Binding a bacterial prolyl isomerase with a nanobody

The site on this bacterial peptidyl-prolyl cis-trans isomerase poses a mixed chemical problem. Aromatic and aliphatic side chains lie alongside charged residues and glycine-rich loops, so a binder must cover greasy surface while finding partners for the polar groups it takes away from water. All structures and outcomes here are model predictions, not experimental results.

Target sequence: MAEITTESGLIYEDVTPGTGDEAKAGQRVSVHYTGWLTDGTKFDSSKDRNDPFAFPLGAGHVIKGWDEGVQGMKTGGVRKLTIPPHLGYGARGAGGVIPPNATLVFEVELLQVS

Starting nanobody: QWQLVESGGGLVQAGGSLRLSCTASGRTISKNHMGWYRQTAGNEREWVAFISYDGRTNYADSVKGRFTISRDNAKNTVYLQMNSLKPEDTAVYYCARLDRPPRSEGEFIYWGQGTPVTVSS

Co-folded model of the target and the binder:
């Protein structure tokens, strides 16, 4: 499975290809995820909460790296996203959860498209 | 309808202490990241302290060592213990429920109503 760098600077790799429905902008998706900083610090996981995360894809409800990086996943798939700061939270960071200028690493499992 | 309500603010002399409380009504906050922010007139809200859903904490450099954030999930409440207060800590303090990090910045924070703190010299 090859690592891809897009024109925006997003890096992604399909860890497990999915076989089901494809996620497209305008659809609602449900995922499990785990997020880390580049030093390996885990900052959040939907699995720790036992609570999948759902959102409208491509609508700006999630950081830009997610709106780009989740598109094209198929259900059952796992994708690793490496998100540079301009596609994440930039220089401001996020509420002490994410420091300024952080590159974020996520593993995202697509559970459902609707 | 749900809301975050802060209390415990007031007037205190420099070097003194206050304990702020933030209680949610209408929703449980035990599974949320929570934070405290502060704002002076004419300025943007400034992040002060963070506590994760599982108890990890982080602080702005300006308050580190003086402020302590904590939570009591049974009371649906988050606290900010403010020690060694300085006049520059004067602000309106806001409790915040933080959404999950993949949320965009504009969707990330749900604000309380605020409680004023004045630190006199």
């Amino acid at each position: 499975m090859a690592e891809i760098t897009t024109e925006s600077g997003l890096i992604y790799e399909d860890v497990t290809p999915g076989t089901g429905d494809e996620a497209k902008a305008g659809q609602r998706v449900s995922v499990h995820y785990t997020g880390w900083l580049t030093d390996g610090t885990k900052f959040d996981s939907s699995k720790d909460r036992n609570d999948p995360f759902a959102f409208p894809l491509g609508a700006g409800h999630v950081i830009k790296g997610w709106d780009e990086g989740v598109q094209g996943m198929k259900t059952g798939g796992v994708r690793k996203l490496t998100i540079p700061p301009h596609l994440g939270y930039g220089a401001r960071g996020a509420g002490g959860v994410i420091p300024p200028n952080a590159t974020l690493v996520f593993e995202v499992e697509l559970l459902q498209v609707s | 309808q749900w809301q975050l309500v802060e209390s415990g603010g007031g007037l205190v002399q420099a070097g003194g202490s206050l304990r702020l409380s933030c209680t949610a009504s209408g929703r449980t906050i035990s599974k949320n990241h929570m934070g405290w922010y502060r704002q002076t007139a004419g300025n943007e809200r400034e992040w002060v302290a963070f506590i994760s859903y599982d108890g990890r904490t982080n602080y702005a450099d300006s308050v580190k060592g003086r402020f302590t954030i904590s939570r009591d999930n049974a009371k649906n409440t988050v606290y900010l213990q403010m020690n060694s207060l300085k006049p520059e800590d004067t602000a309106v303090y806001y409790c915040a429920r933080l959404d999950r990090p993949p949320r965009s910045e504009g969707e990330f924070i749900y604000w309380g109503q605020g409680t004023p703190v004045t630190v006199s010299s």

Numbering is sequential along each chain, not by an antibody scheme. Target residues are always marked as such, and all others belong to the nanobody. Each mutant was compared with the parent sequence, meaning the best design up to that point.

When G106D+I109D was introduced, the predicted complex was far weaker. Neither CDR3 position touched the target steadily before or after, yet H33 lost its contacts with target R49 and V97, and F108 left target A94. The added negative charges may have disturbed the loop's shape.

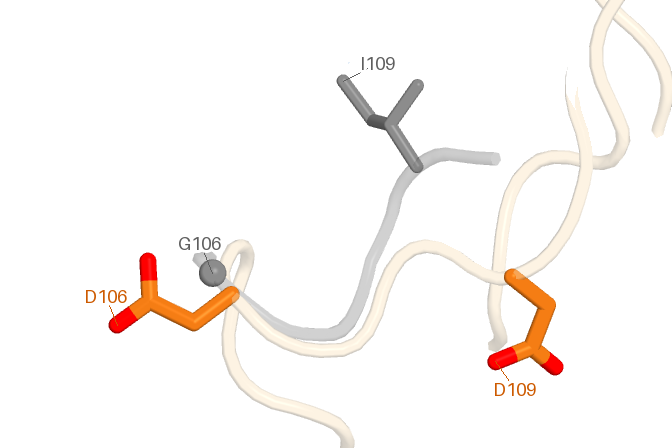
G106D+I109D is shown with old side chains in gray and new ones in orange; target residues, blue elsewhere, are too distant to appear. Dashes in these pictures mark polar contacts in a single prediction; some don't hold up in repeat predictions, and the text doesn't count them.

With P101D+E105F in place, predicted engagement was far worse than with the parent sequence. In CDR3, P101 had rested against target F43, D44 and I98, while E105 formed a salt bridge with target R92. The mutant could not be placed reliably. An aspartate beside target D44 is a plausible liability, but neither mutation was tested alone.

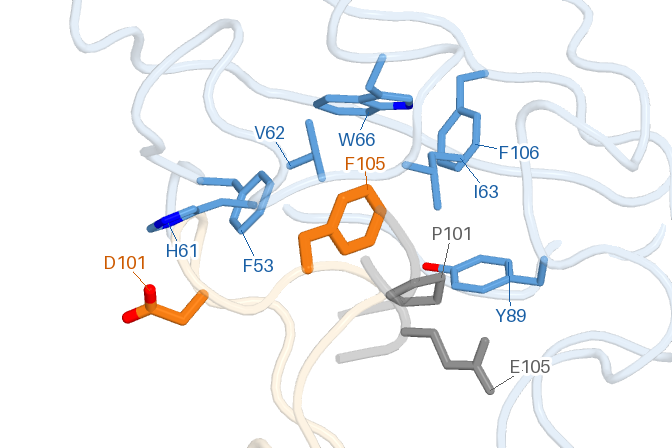
P101D+E105F is overlaid on the parent's pose, with target F53, W66 and Y89.

Relative to the parent sequence, L98F made a poorer predicted binder. Both CDR3 side chains touched target G95, but H33, R56 and P101 lost contacts with target V97, F43 and I98, respectively. The larger ring probably nudged the interface out of position.

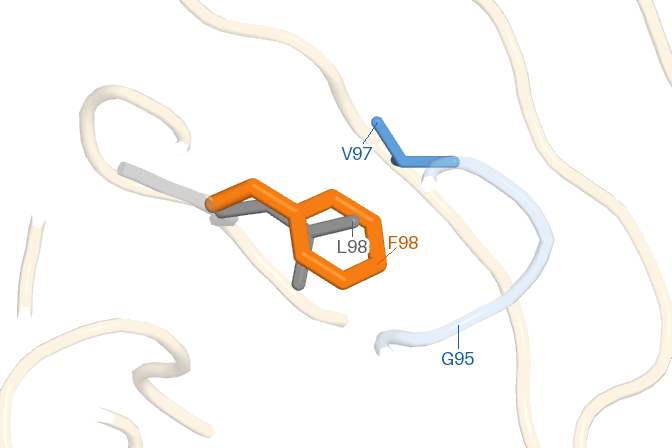
L98F is shown with target G95 and V97.

S104F+E107F appeared detrimental to computed binding. Both CDR3 positions still met target H61, but removing the serine hydroxyl ended a hydrogen bond to the backbone of target G60. Elsewhere, H33 and P101 lost packing against target V97 and I98.

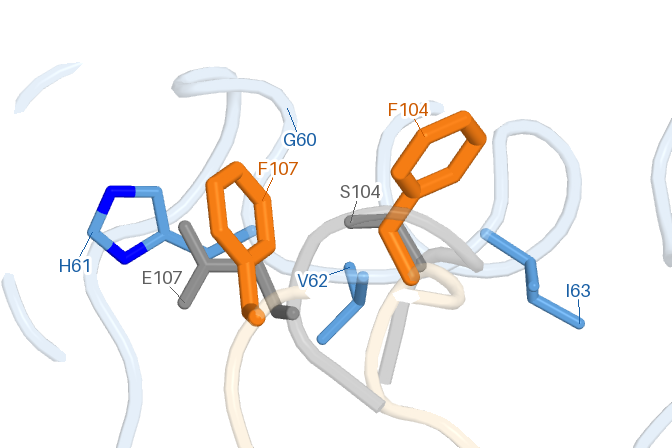
S104F+E107F is shown beside target G60 through I63.

When R56L+E107K was introduced, the modelled complex was weaker. Leucine could not replace the CDR2 arginine's hydrogen bond to the backbone of target F43, although K107 still lay against target H61. H33 and Y53 also lost hydrogen bonds to target D44 and D48.

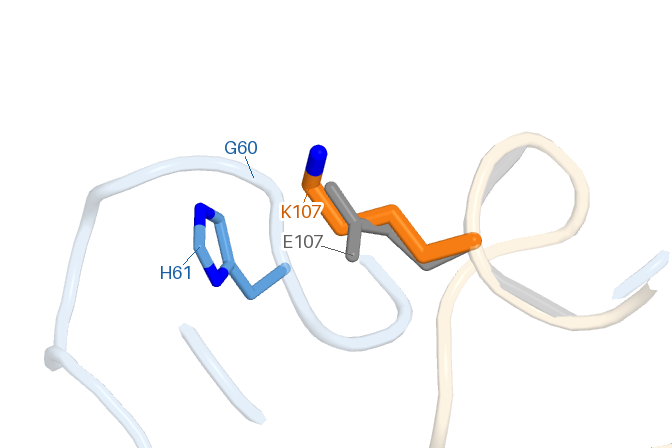
E107K is shown with target G60 and H61.

With N32D+R103G in place, the target was predicted to be engaged less well. Glycine kept the CDR3 backbone hydrogen bond to target Y89 but had no side chain to cover target F53. In CDR1, N32 had only grazed target R49 and D32 made no steady contact, while neighboring K31 and H33 lost their hydrogen bonds to the target.

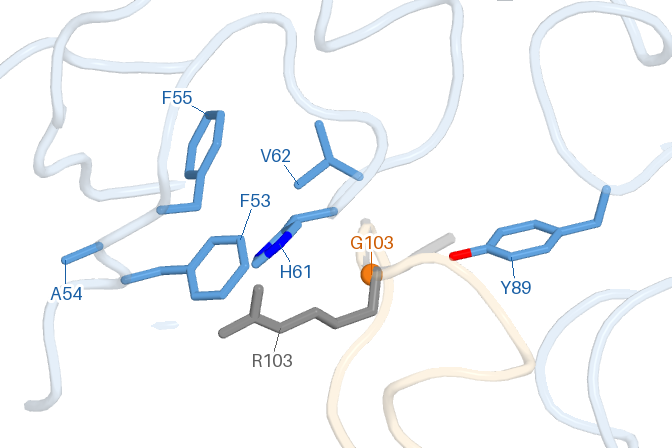
R103G is shown with target F53, H61 and Y89.

Compared with the parent sequence, P101V made a better predicted binder and was carried forward. Valine retained the packing against target F43, D44 and I98 and extended it to target Y89 and V97. The backbone hydrogen bond switched from target Y89 to target D44. Unlike proline, valine has a backbone NH to donate, which may suit an acid set among hydrophobic residues.

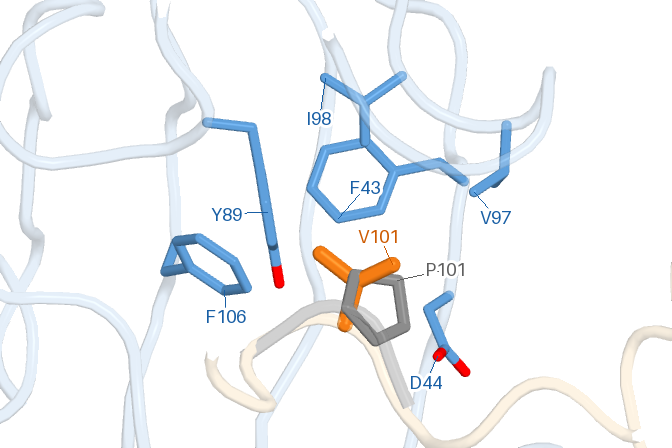
P101V is shown among target F43, D44, Y89, V97 and I98.

K31W+V101R appeared severely detrimental to predicted binding. K31 had hydrogen-bonded with target R49, and V101 had occupied the largely hydrophobic patch around target F43. No reliable binding arrangement emerged. A long, charged arginine probably fits that patch badly, though the tryptophan may have contributed.

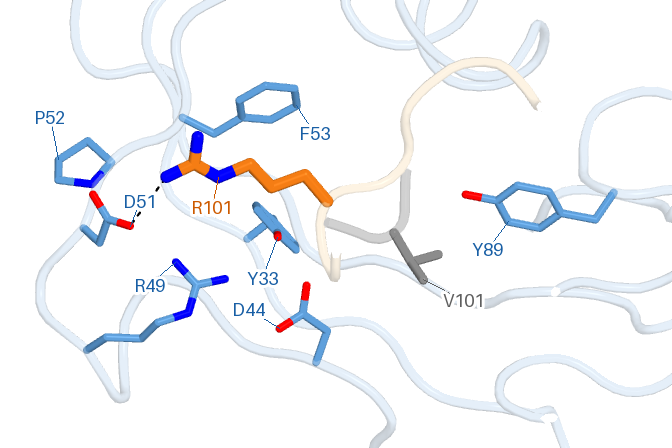
V101R is shown with target Y33, D44, R49 and Y89.

When L98F was introduced into the parent sequence now carrying V101, the computed complex was again weaker. The ring pressed against target G95, which leucine had only brushed, but Y53 lost contacts with target D44, S45 and R49. Closer local packing seemed to cost fit elsewhere.

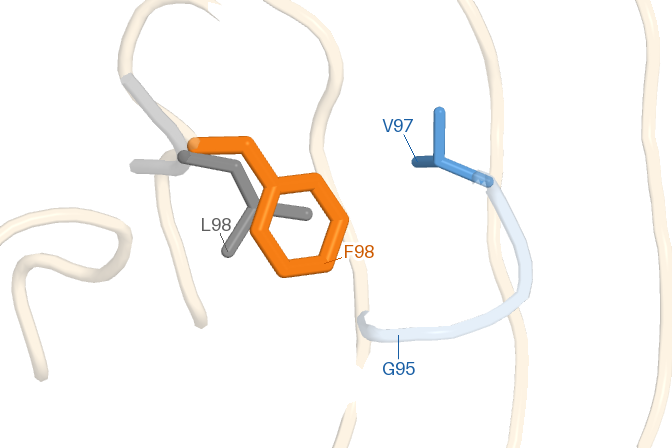
L98F is shown beside target G95 and V97.

With N32E+E105W in place, predicted engagement was about as good as before, and the parent sequence was kept. Position 32 still only grazed target R49. W105 traded the salt bridge with target R92 for packing against target R92 and A94, suggesting that the charge pair was replaceable.

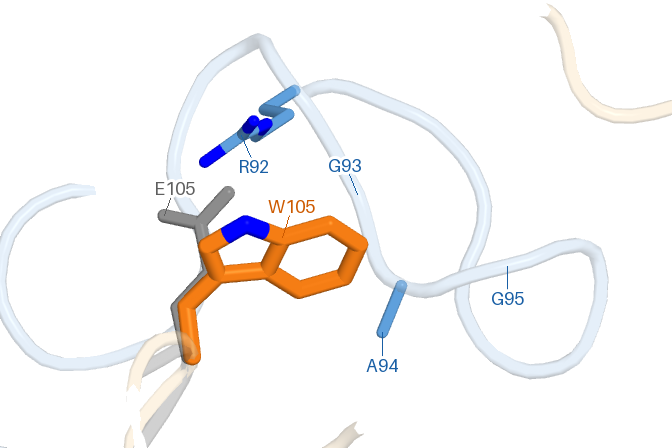
E105W is shown along target R92 through G95.

Relative to the parent sequence, F50I gave a better binder in the model and was carried forward. Both CDR2 side chains lay against target G96 and V97. The smaller, branched isoleucine may fit this loop more comfortably, but the contacts do not explain the gain, since H33 and V101 actually lost interactions.

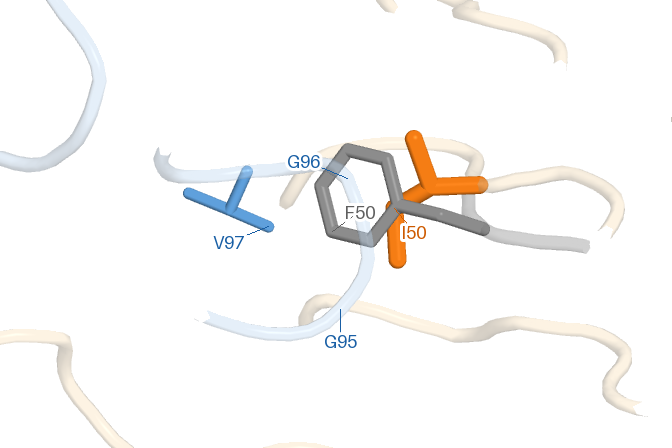
F50I is shown with target G95, G96 and V97.

R103N appeared harmful to predicted binding. As with glycine, the backbone hydrogen bond to target Y89 survived while packing against target F53 disappeared. Arginine's value probably lay in a side chain long enough to reach across that ring.

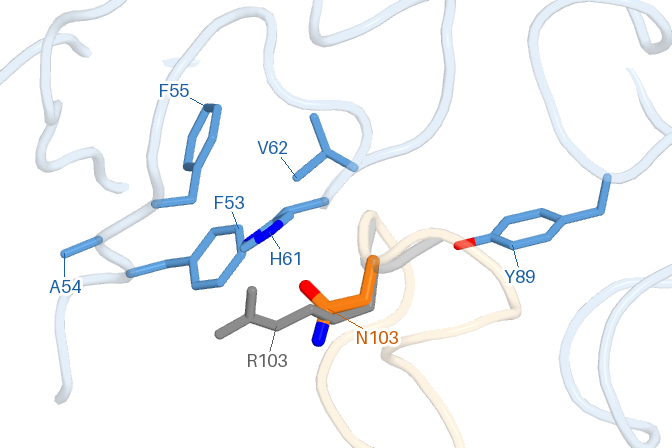
R103N is shown with target F53, H61 and Y89.

When S104L was introduced, the predicted complex was weaker. Leucine added packing against target H61 and I63 but, like phenylalanine, gave up the hydrogen bond to target G60. E107 also lost its hold on target H61. A small hydroxyl-bearing residue seemed to suit this loop better than hydrophobic bulk.

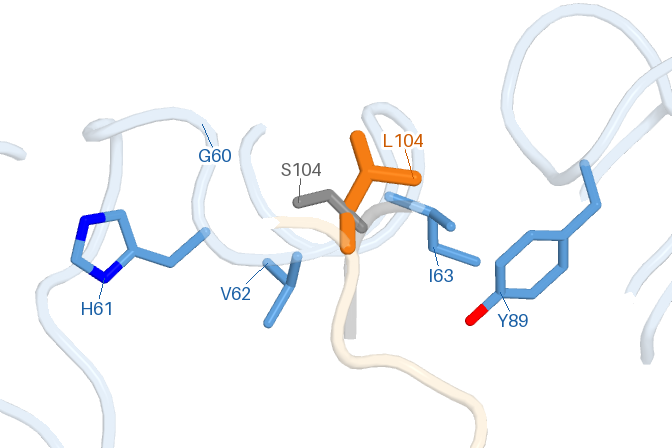
S104L is shown beside target G60 through I63.

With Y53T in place, modelled engagement was far worse. The CDR2 tyrosine had spanned target F43, D44, D48 and R49, hydrogen-bonding to target D48 and the backbone of target S45. Threonine made no steady contact, presumably because it lacks the ring's breadth and reach.

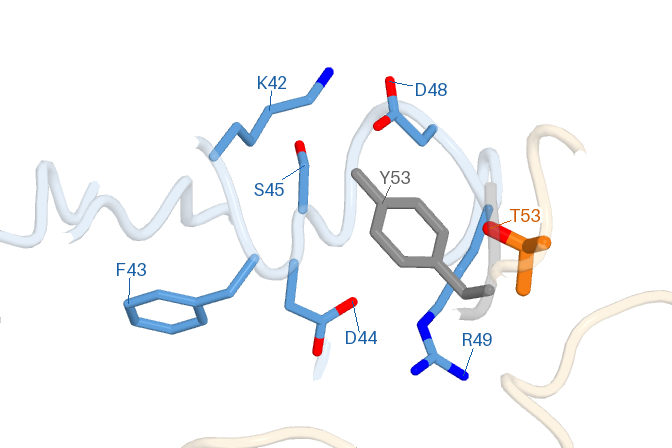
Y53T is shown with target F43, D44, S45, D48 and R49.

Against the parent sequence, H33F made a poorer predicted binder. Phenylalanine packed against target D44 and V97 but could not reproduce the CDR1 histidine's hydrogen bonds to target D44 and R49. These charged neighbors likely favor a ring with polar atoms.

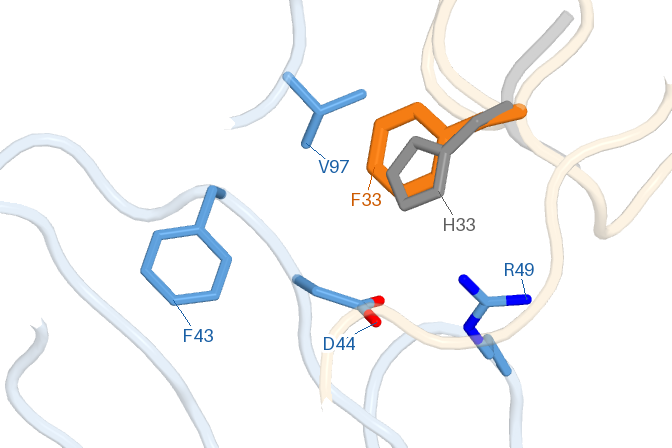
H33F is shown with target D44, R49 and V97.

R100W appeared strongly detrimental to computed binding. Despite the nearby positive charge of target R49, the CDR3 arginine had packed against target Y33 and F53 and formed a salt bridge with target D51. Tryptophan kept only the packing against target R49 and F53, and K31 and H33 lost hydrogen bonds as well.

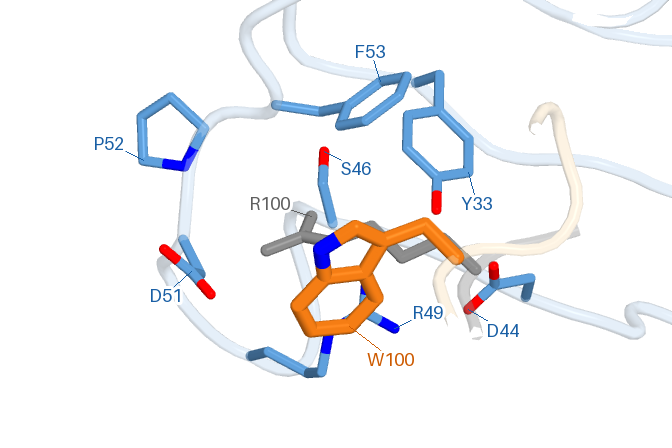
R100W is shown with target Y33, R49, D51 and F53.

When R100A was introduced, the modelled complex was weaker. Alanine touched only target F53. Both replacements lost the interactions with target D51 and Y33, which suggests that these mattered, and tryptophan's bulk may explain its larger penalty.

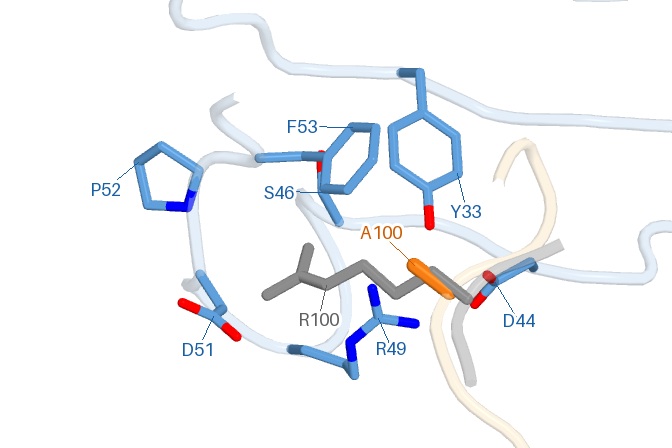
R100A is shown among target Y33, R49, D51 and F53.

With T57I+F108M in place, predicted engagement was better, and both mutations were carried forward. In CDR3, flexible methionine kept the contact with target A94 and also reached target Y89. Position 57 in CDR2 made no steady contact in either form. Elsewhere, framework E44 gained a salt bridge with target R92. Neither mutation was isolated, so the credit belongs to the pair.

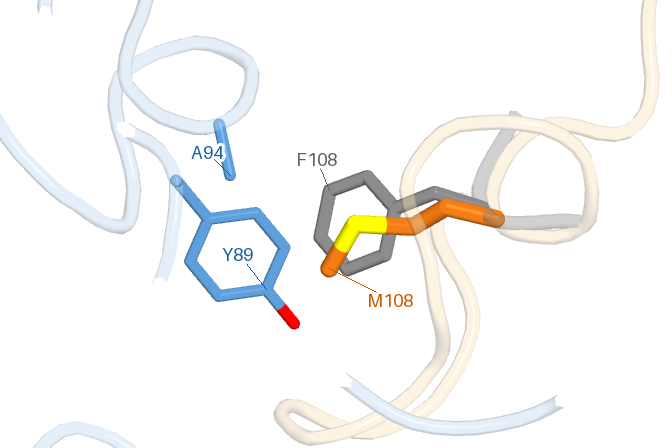
F108M is shown with target Y89 and A94.

Relative to the parent sequence, H33F+V101P made a far poorer predicted binder. Both positions kept hydrophobic contacts, but target D44 lost its hydrogen bonds to the H33 side chain and the V101 backbone. Y53 gained a bond to that aspartate while losing its bond to target D48, which apparently did not compensate.

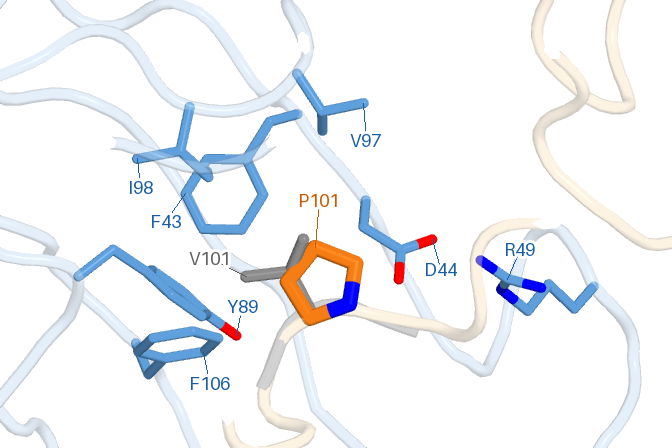
V101P is shown with target F43, D44, Y89 and I98.

The best design overall carried F50I+T57I+P101V+F108M. It was predicted to bind far better than the starting nanobody, and its interface was modelled with confidence.

Final sequence: QWQLVESGGGLVQAGGSLRLSCTASGRTISKNHMGWYRQTAGNEREWVAIISYDGRINYADSVKGRFTISRDNAKNTVYLQMNSLKPEDTAVYYCARLDRVPRSEGEMIYWGQGTPVTVSS

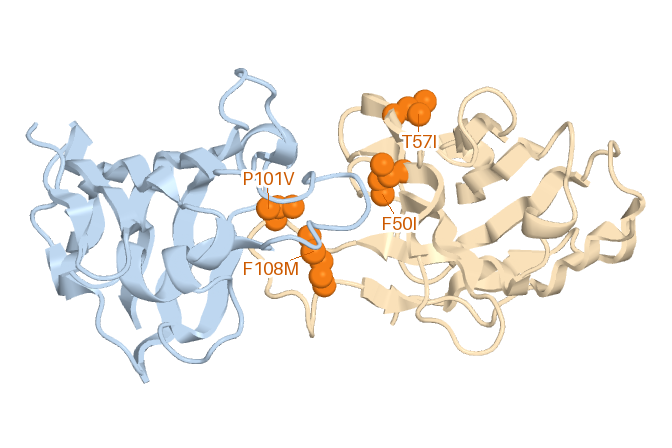
The final complex is shown with the target in pale blue, the nanobody in pale orange and the side chains that differ from the start as orange spheres.

The predictions favored a CDR3 that fits the target's hydrophobic surface while satisfying its polar edges. They preferred valine at 101, packing against target F43, Y89 and I98 and offering a backbone hydrogen bond to target D44. Beside it, P102, which was never varied, sat among target Y33, F53, W66 and F106. They also favored arginine at 100 to pair with target D51, a long side chain at 103 to cover target F53, and serine at 104 to bond with target G60.

Outside CDR3, the predictions favored a polar ring at 33, tyrosine's reach at 53 and isoleucine over phenylalanine at 50, with I57 supported only together with M108 in CDR3. They argued against extra bulk at 98 and 104, shortening 53, 100 or 103, tryptophan at 100 and proline at 101. Charge at 101 and aspartates at 106 and 109 also looked best avoided, although that evidence came only from paired mutations.